# Side-chain replacements in a nanobody designed against a DUF4864 protein

Target, a DUF4864 domain-containing protein from Rhodobacterales: MWKIITLIVFTFCAAQAGASNNDEIKKTIENQIAAFKLNDFETAFSFATPFLKEKFGSAENFGQMVRNGYPMVWRPAKVIFLQSERYQHGHAQVVQIVDKNGKSHYLRYYMMEFDGSWHIGGVEFLRASDFSV

Starting nanobody: QVQLVESGGGLVQAGGSLRLSCAASESATNILPMGWFRQAPGPEREFVATISRSSRNIYYRNSVKGRFTISRDNAKNTVYLQMNNMKPEDTAVYYCAADLDGNKNPFEVELYWGQGTQVTVSS

Backbone model:
Amino acid sequence: MWKIITLIVFTFCAAQAGASNNDEIKKTIENQIAAFKLNDFETAFSFATPFLKEKFGSAENFGQMVRNGYPMVWRPAKVIFLQSERYQHGHAQVVQIVDKNGKSHYLRYYMMEFDGSWHIGGVEFLRASDFSV
Amino acid sequence: QVQLVESGGGLVQAGGSLRLSCAASESATNILPMGWFRQAPGPEREFVATISRSSRNIYYRNSVKGRFTISRDNAKNTVYLQMNNMKPEDTAVYYCAADLDGNKNPFEVELYWGQGTQVTVSS
Repeated sequence: MWKIITLIVFTFCAAQAGASNNDEIKKTIENQIAAFKLNDFETAFSFATPFLKEKFGSAENFGQMVRNGYPMVWRPAKVIFLQSERYQHGHAQVVQIVDKNGKSHYLRYYMMEFDGSWHIGGVEFLRASDFSV
Repeated sequence: QVQLVESGGGLVQAGGSLRLSCAASESATNILPMGWFRQAPGPEREFVATISRSSRNIYYRNSVKGRFTISRDNAKNTVYLQMNNMKPEDTAVYYCAADLDGNKNPFEVELYWGQGTQVTVSS
């Protein structure tokens, strides 16, 4: 009648595996955006997969394309992480980027793991119809 | 339509070697960035090795560095994976992947996959 303490051992092992991957994906995207804010395109490019690196050829070409075509990614006012889901053999992370004019852009980051590190394999603009309110 | 055809899988004893081939059809006029991935029982395909169009940029998973070698023969539009000193943990279905880069949005990358070839390493 006085042996009630046997249930406390399960709480510390289950919480770290799933959160670690999502946290690493967010951190990779945040680190790339931080590099864009410094115009450090070498560091920003280092987060790309080998396939994406081959597509651009150089960090300079990558930086030029981001500045000209994706100014909301180059100079975001706010970054909000939305849903993440399994995609092919990696993850797709949806990100809301608020630009300097207060307009929201919705982007899907295709993430792949390379040897324990998450890399950006591609970024897709999403239409508002892809998000029911 | 591009096809990727893997070959060279099979059964090998630990410490043995296998050579995988991946031939790309129809897009033979284009030299493509390509790679090898593998899937053991479980939900994820893991990166093994990638090779650029020019073969100047080669990346390996750390656990296979020094044992596996990726190469290509552009005249045959074929990529190879030489696997030496194989271990039971290398047992998986090996998939070839190619970046079929067209005139798409420069941020978009679509990977095309082969059917896979089984590699089994016995103790």

The target site spans helices bearing Phe51, Lys55, Phe56 and Met65, strands bearing Tyr110, Met112 and Val123, and loop residues Tyr70 and His89. Numbering is sequential along each chain and follows no antibody scheme. All structures and binding outcomes here are computed, with no experiment behind them.

Each mutant is built on and compared with the current lead, initially the starting nanobody, which has no reliably modelled pose. Replacements always refer to the binder.

## F107M/V109Y

F107M/V109Y is predicted to bind more tightly and becomes the current lead. A defined complex emerges, with both CDR3 residues at the interface. Met107 lies against target Phe56, Met65, Tyr70 and Val123, forming a backbone-to-backbone hydrogen bond with the last. Tyr109 hydrogen-bonds to target His89 and rests on Tyr110, Met112, Gly121 and Gly122.

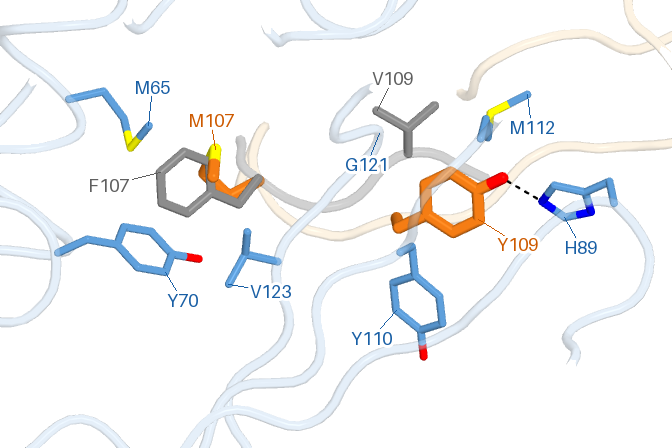
F107M/V109Y near target Met65, Tyr70, His89 and Val123, with old side chains gray, new ones orange and target residues blue. Each close-up shows one of several predicted models, with close polar atoms joined by dashes; the text goes by what most predictions agree on, which may be fewer bonds.

## D99Q/E108Q

For D99Q/E108Q, binding is expected to hold, and the lead stays. In CDR3, Asp99 gives up its salt bridge to target Lys55 and its packing on Phe51, while position 108 loses a backbone hydrogen bond to Lys55. New binder contacts, Pro43 with target Arg86 and Arg45 with His89, may compensate.

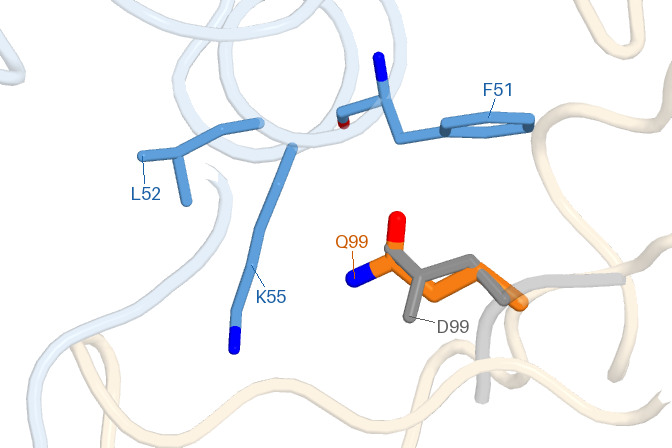
D99Q beside target Phe51, Leu52 and Lys55.

## T50M/M107W

With T50M/M107W, the modelled grip is about the same, so neither replacement is kept. CDR2 Met50 adds target Pro50 to the Phe51 contact made by threonine. Trp107 retains the backbone bond, trading target Phe56 for Leu52, Phe62, Val66 and Gly122. The broader contacts do not explain the flat result.

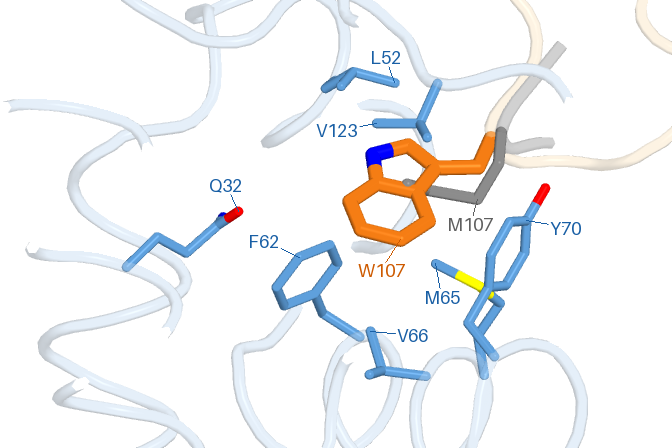
M107W among target Leu52, Phe62, Met65, Val66 and Tyr70.

## G35R/L111G

G35R/L111G brings a large predicted loss in affinity and is dropped. No reliable pose remains. Glycine removes the CDR3 Leu111 side chain that covered target Phe51 and Met112. Gly35, in CDR1, makes no lasting target contact, but arginine there may crowd the binder's own loops.

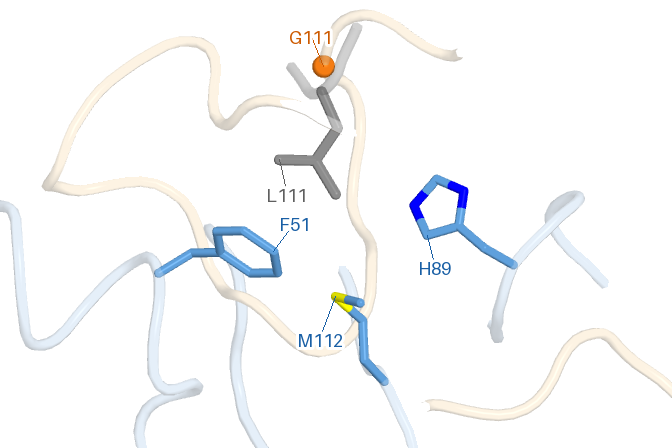
L111G, laid onto the lead's pose, near target Phe51, His89 and Met112.

## P33L/N103I

P33L/N103I seems to hurt computed binding and is set aside. CDR1 Pro33 sits against target Phe51 and Glu54, whereas CDR3 Asn103 has no stable contact. The mutant's placement is uncertain, possibly because leucine is too large for the space proline fills.

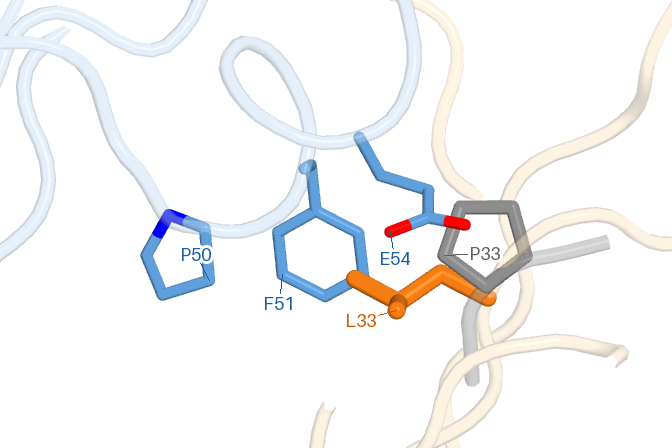
P33L beside target Pro50, Phe51 and Glu54.

## G35K/L111E

With G35K/L111E, predicted binding weakens sharply, and the lead stands. The pose becomes uncertain. Glutamate would bring a charge to the nonpolar target Phe51 and Met112 in place of Leu111, while lysine adds length and charge at contact-free position 35.

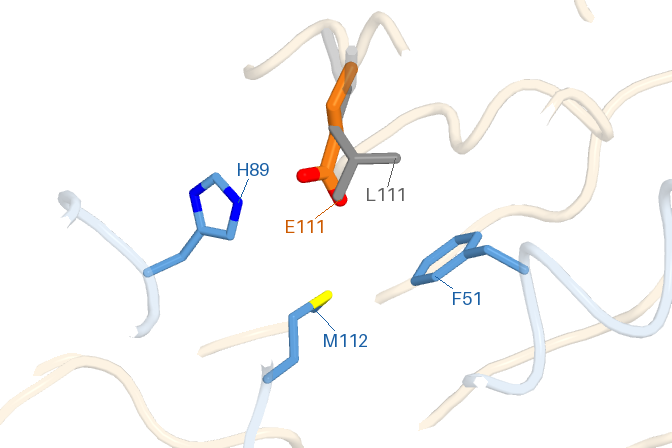
L111E, laid onto the lead's pose, near target Phe51, His89 and Met112.

## S52R/N105H

S52R/N105H is predicted to bind far more loosely and is discarded. CDR2 Ser52 only grazes target Glu54, as CDR3 Asn105 does Tyr70. Arginine could in principle pair with Glu54, but no convincing complex forms, perhaps for lack of room.

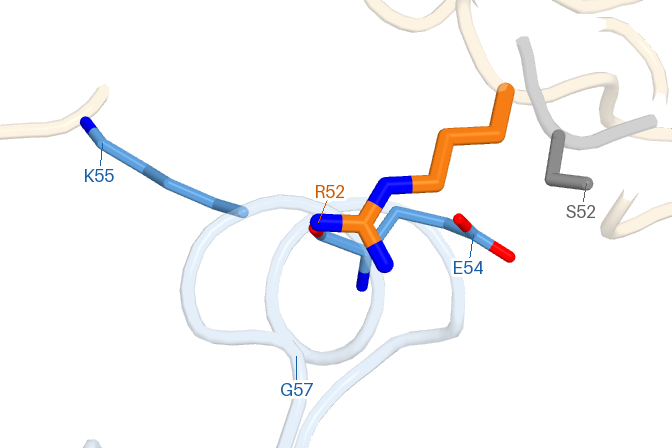
S52R near target Glu54, Lys55 and Gly57.

## G35M/Y109W

For G35M/Y109W, binding is expected to fall steeply, leaving the lead unchanged. The pose is unresolved. Tryptophan lacks the Tyr109 hydroxyl available to target His89 and needs more space. Methionine is uncharged, so bulk may be the common problem at position 35.

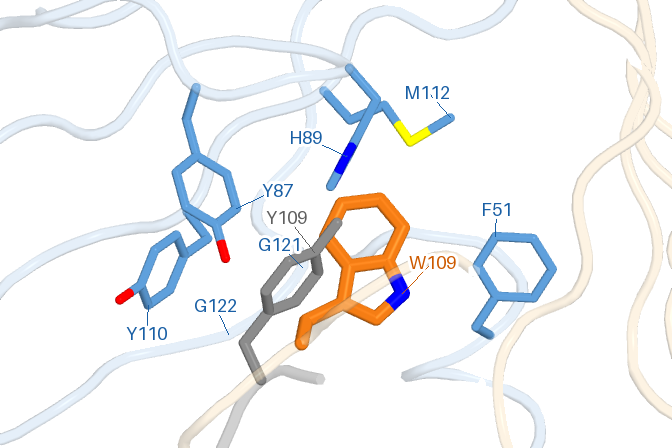
Y109W near target His89, Tyr110, Met112 and Gly121.

## N105K/Y109F

With N105K/Y109F, the predicted grip barely changes, and the lead is retained. Lys105 loses asparagine's faint contact with target Tyr70. Phe109 lies on target Phe51, Met112 and Gly121, leaving His89 to bond with binder Arg45, and the Asp99 salt bridge disappears. The tyrosine hydroxyl therefore appears dispensable.

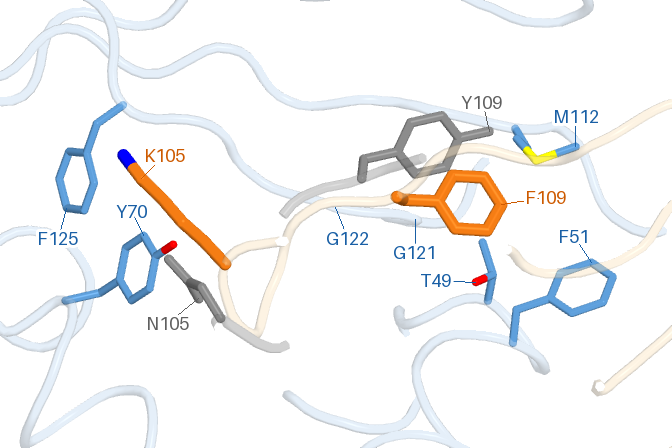
Y109F/N105K near target Phe51, Tyr70, Met112 and Gly121.

## L100Q/Y109V

L100Q/Y109V gives no appreciable change in computed affinity and is not adopted. CDR3 position 100 has no steady target contact with either side chain. Val109 meets target Phe51, Leu52 and Lys55 and forms a backbone bond with Gly121. Since valine is the starting residue, the first gain probably owes more to Met107.

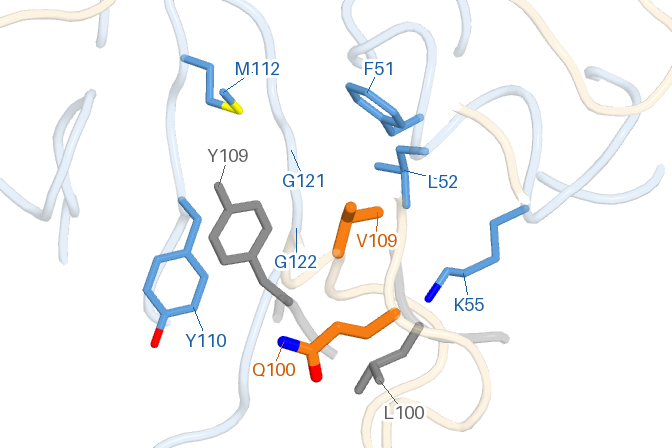
Y109V/L100Q near target Phe51, Leu52, Lys55 and Gly121.

## S52K/Y109I

S52K/Y109I seems to harm predicted binding greatly and is rejected. Without a dependable pose, the fate of the Tyr109 contacts around target His89 is unknown. Isoleucine resembles the tolerated valine, so suspicion falls on the long lysine replacing Ser52 near target Glu54.

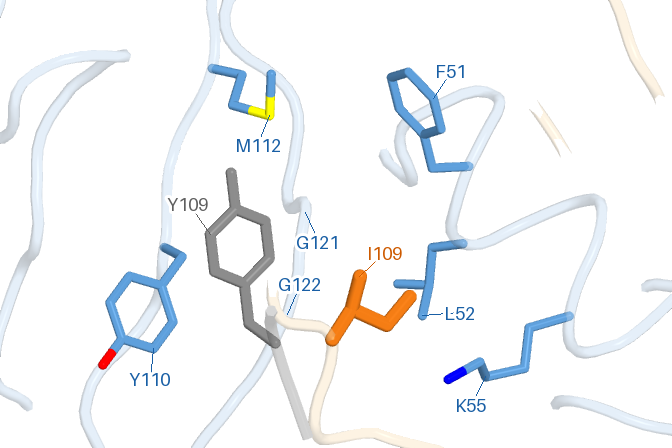
Y109I near target Phe51, Tyr110, Met112 and Gly121.

## G35F/E108G

With G35F/E108G, modelled binding weakens severely, and the lead remains. The binder cannot be placed reliably. Glu108 forms a backbone hydrogen bond with target Lys55, and glycine may loosen this part of CDR3. Phenylalanine again adds bulk at position 35.

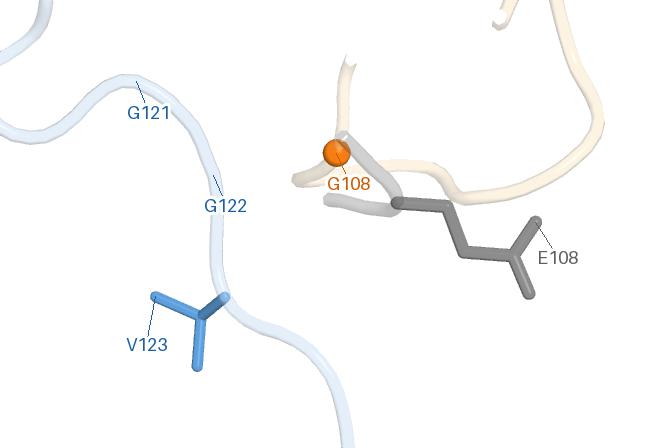
E108G near target Gly121, Gly122 and Val123.

## D99E/M107I

D99E/M107I is predicted to bind more loosely and is not kept. No clear pose emerges. Glutamate preserves the charge that pairs Asp99 with target Lys55 but lengthens its reach. Isoleucine, branched near the backbone, may fit less readily than methionine between target Phe56, Met65 and Val123.

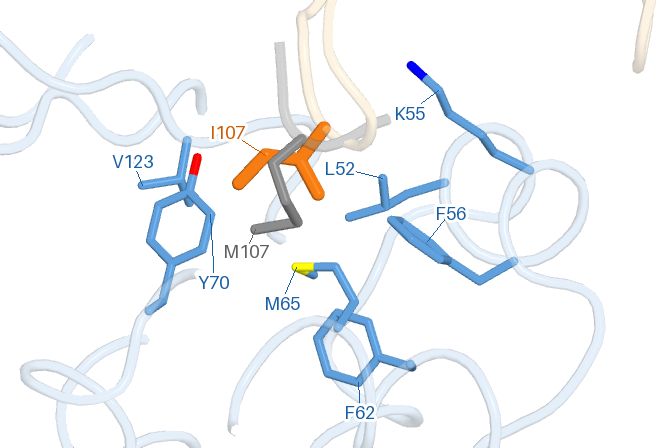
M107I among target Phe56, Met65, Tyr70 and Val123.

## G35N/T50I

For G35N/T50I, binding is expected to drop markedly, so the lead holds. The pose is indeterminate. Isoleucine would seem compatible with target Phe51, which Thr50 touches, and methionine was tolerated there. Even the modest asparagine may thus overfill position 35.

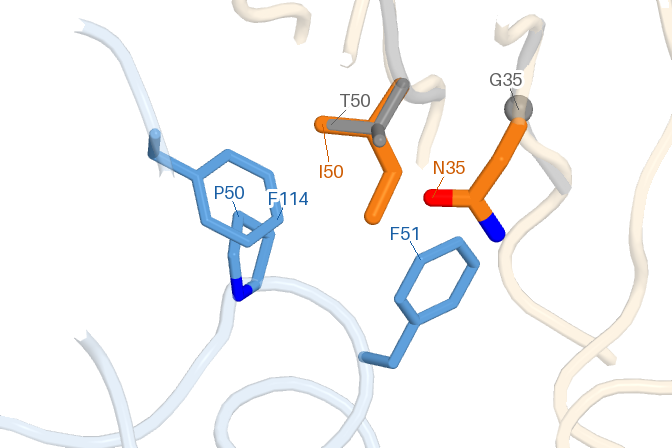
T50I/G35N, laid onto the lead's pose, near target Pro50, Phe51 and Phe114.

## Y59N/L111G

With Y59N/L111G, the predicted grip is worse, and the mutant is dropped. The replacements remove the CDR2 Tyr59 ring from target Pro50 and the Leu111 side chain from Phe51 and Met112. No settled pose remains, plausibly because too much nonpolar contact is lost.

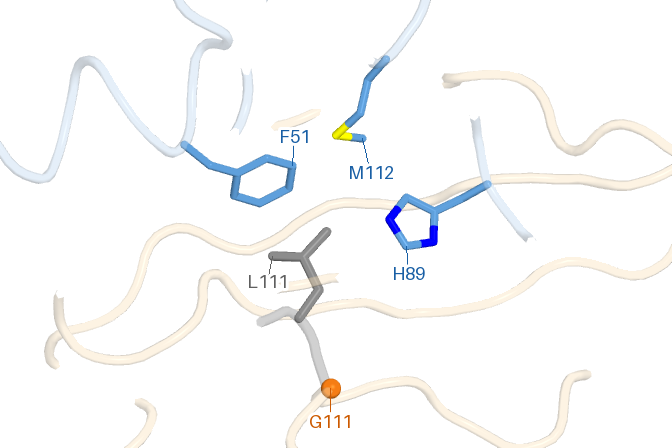
L111G, laid onto the lead's pose, near target Phe51, His89 and Met112.

## S52H/Y109I

S52H/Y109I shows a computed loss in affinity and is passed over. The complex is again poorly defined. Histidine is another enlargement of Ser52 near target Glu54, although isoleucine, in place of the tyrosine beside target His89, may share responsibility.

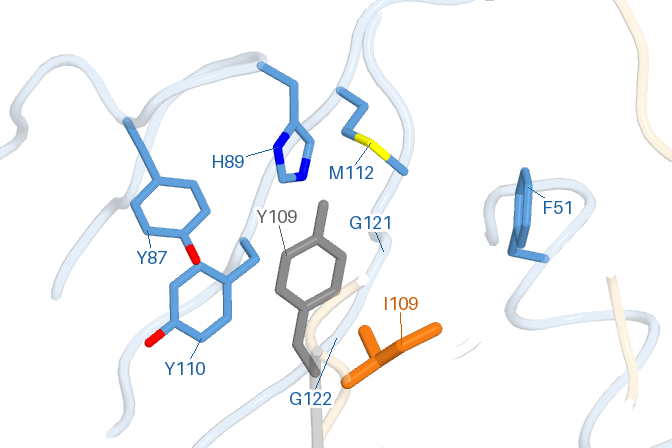
Y109I near target His89, Tyr110, Met112 and Gly121.

## P33A/M107W

P33A/M107W seems to help predicted binding greatly and becomes the current lead. Ala33 keeps proline's contacts with target Phe51 and Glu54. Trp107 retains those of methionine and adds target Phe36, Phe62, Val66 and Val73, a hydrophobic pocket suited to a broad ring. Binder Leu32, Arg53 and Asn105 now engage target Lys55, Glu54 and Tyr70, respectively, while Tyr109 leaves Met112 and Gly121.

Tryptophan gave no gain alongside T50M, so alanine may let it seat better, or Met50 may have masked its benefit.

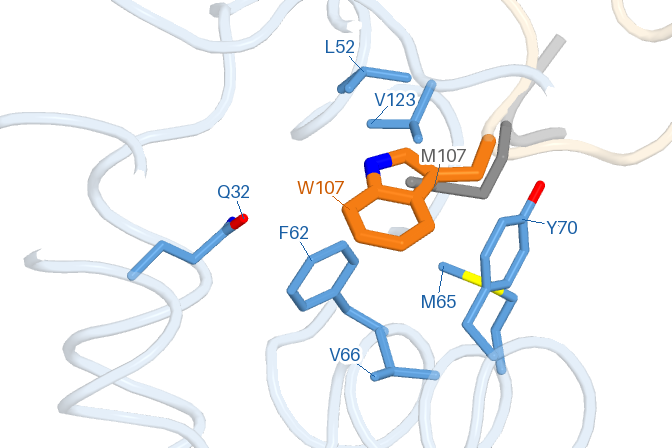
M107W among target Phe62, Met65, Val66, Tyr70 and Val123.

## S54D/D99N

With S54D/D99N, predicted binding improves, and both replacements are carried forward. CDR2 Asp54 just brushes target Glu54, where serine had no stable contact. Asn99 exchanges the salt bridge to target Lys55 for packing on Phe51 and a hydrogen bond to its backbone, which a short amide may suit. Binder Leu32 also reaches target Glu54, and Asn62 bonds to Asp115. Neither replacement is tested alone.

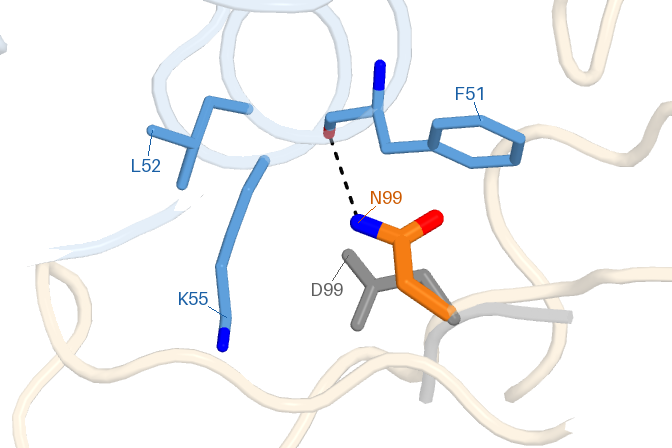
D99N beside target Phe51, Leu52 and Lys55.

## P33A/S54D/D99N/F107W/V109Y

The best design carries these five replacements, adopts a well-defined modelled pose and is predicted to bind far better than the start.

Final nanobody: QVQLVESGGGLVQAGGSLRLSCAASESATNILAMGWFRQAPGPEREFVATISRDSRNIYYRNSVKGRFTISRDNAKNTVYLQMNNMKPEDTAVYYCAANLDGNKNPWEYELYWGQGTQVTVSS

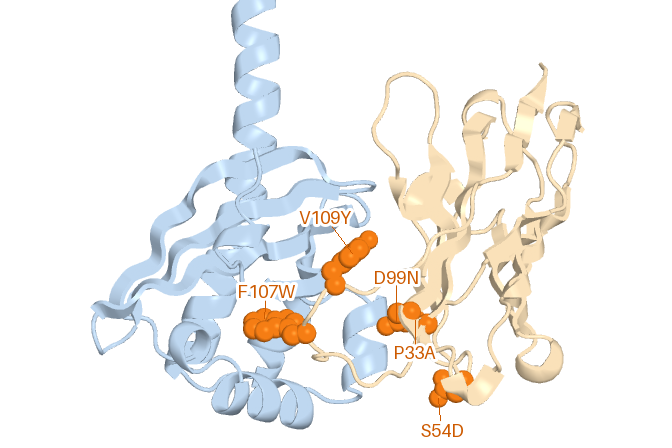
The final complex, with the target pale blue, the binder pale orange and side chains that differ from the start as orange spheres.

The predictions favor a large hydrophobic residue at binder position 107, best of all tryptophan paired with Ala33, filling the pocket around target Phe56, Met65 and Tyr70 while its backbone bonds to Val123. They also favor nonpolar cover for target Phe51 and Met112, supplied by binder Leu111 and framework Phe37, with Tyr59 on target Pro50.

Polar contacts surround this core: binder Asn99 with the target Phe51 backbone, Glu110 with Lys55, Glu44 with Arg86, Arg45 with His89 and Asn62 with Asp115. Position 109 accommodates tyrosine, phenylalanine or valine.

Although every replacement was tested with a partner, the predictions consistently argue against enlarging binder Gly35 or Ser52 and against stripping or charging Leu111. Single mutants in the series, each with two replacements, also caution against leucine at 33 and isoleucine at 107.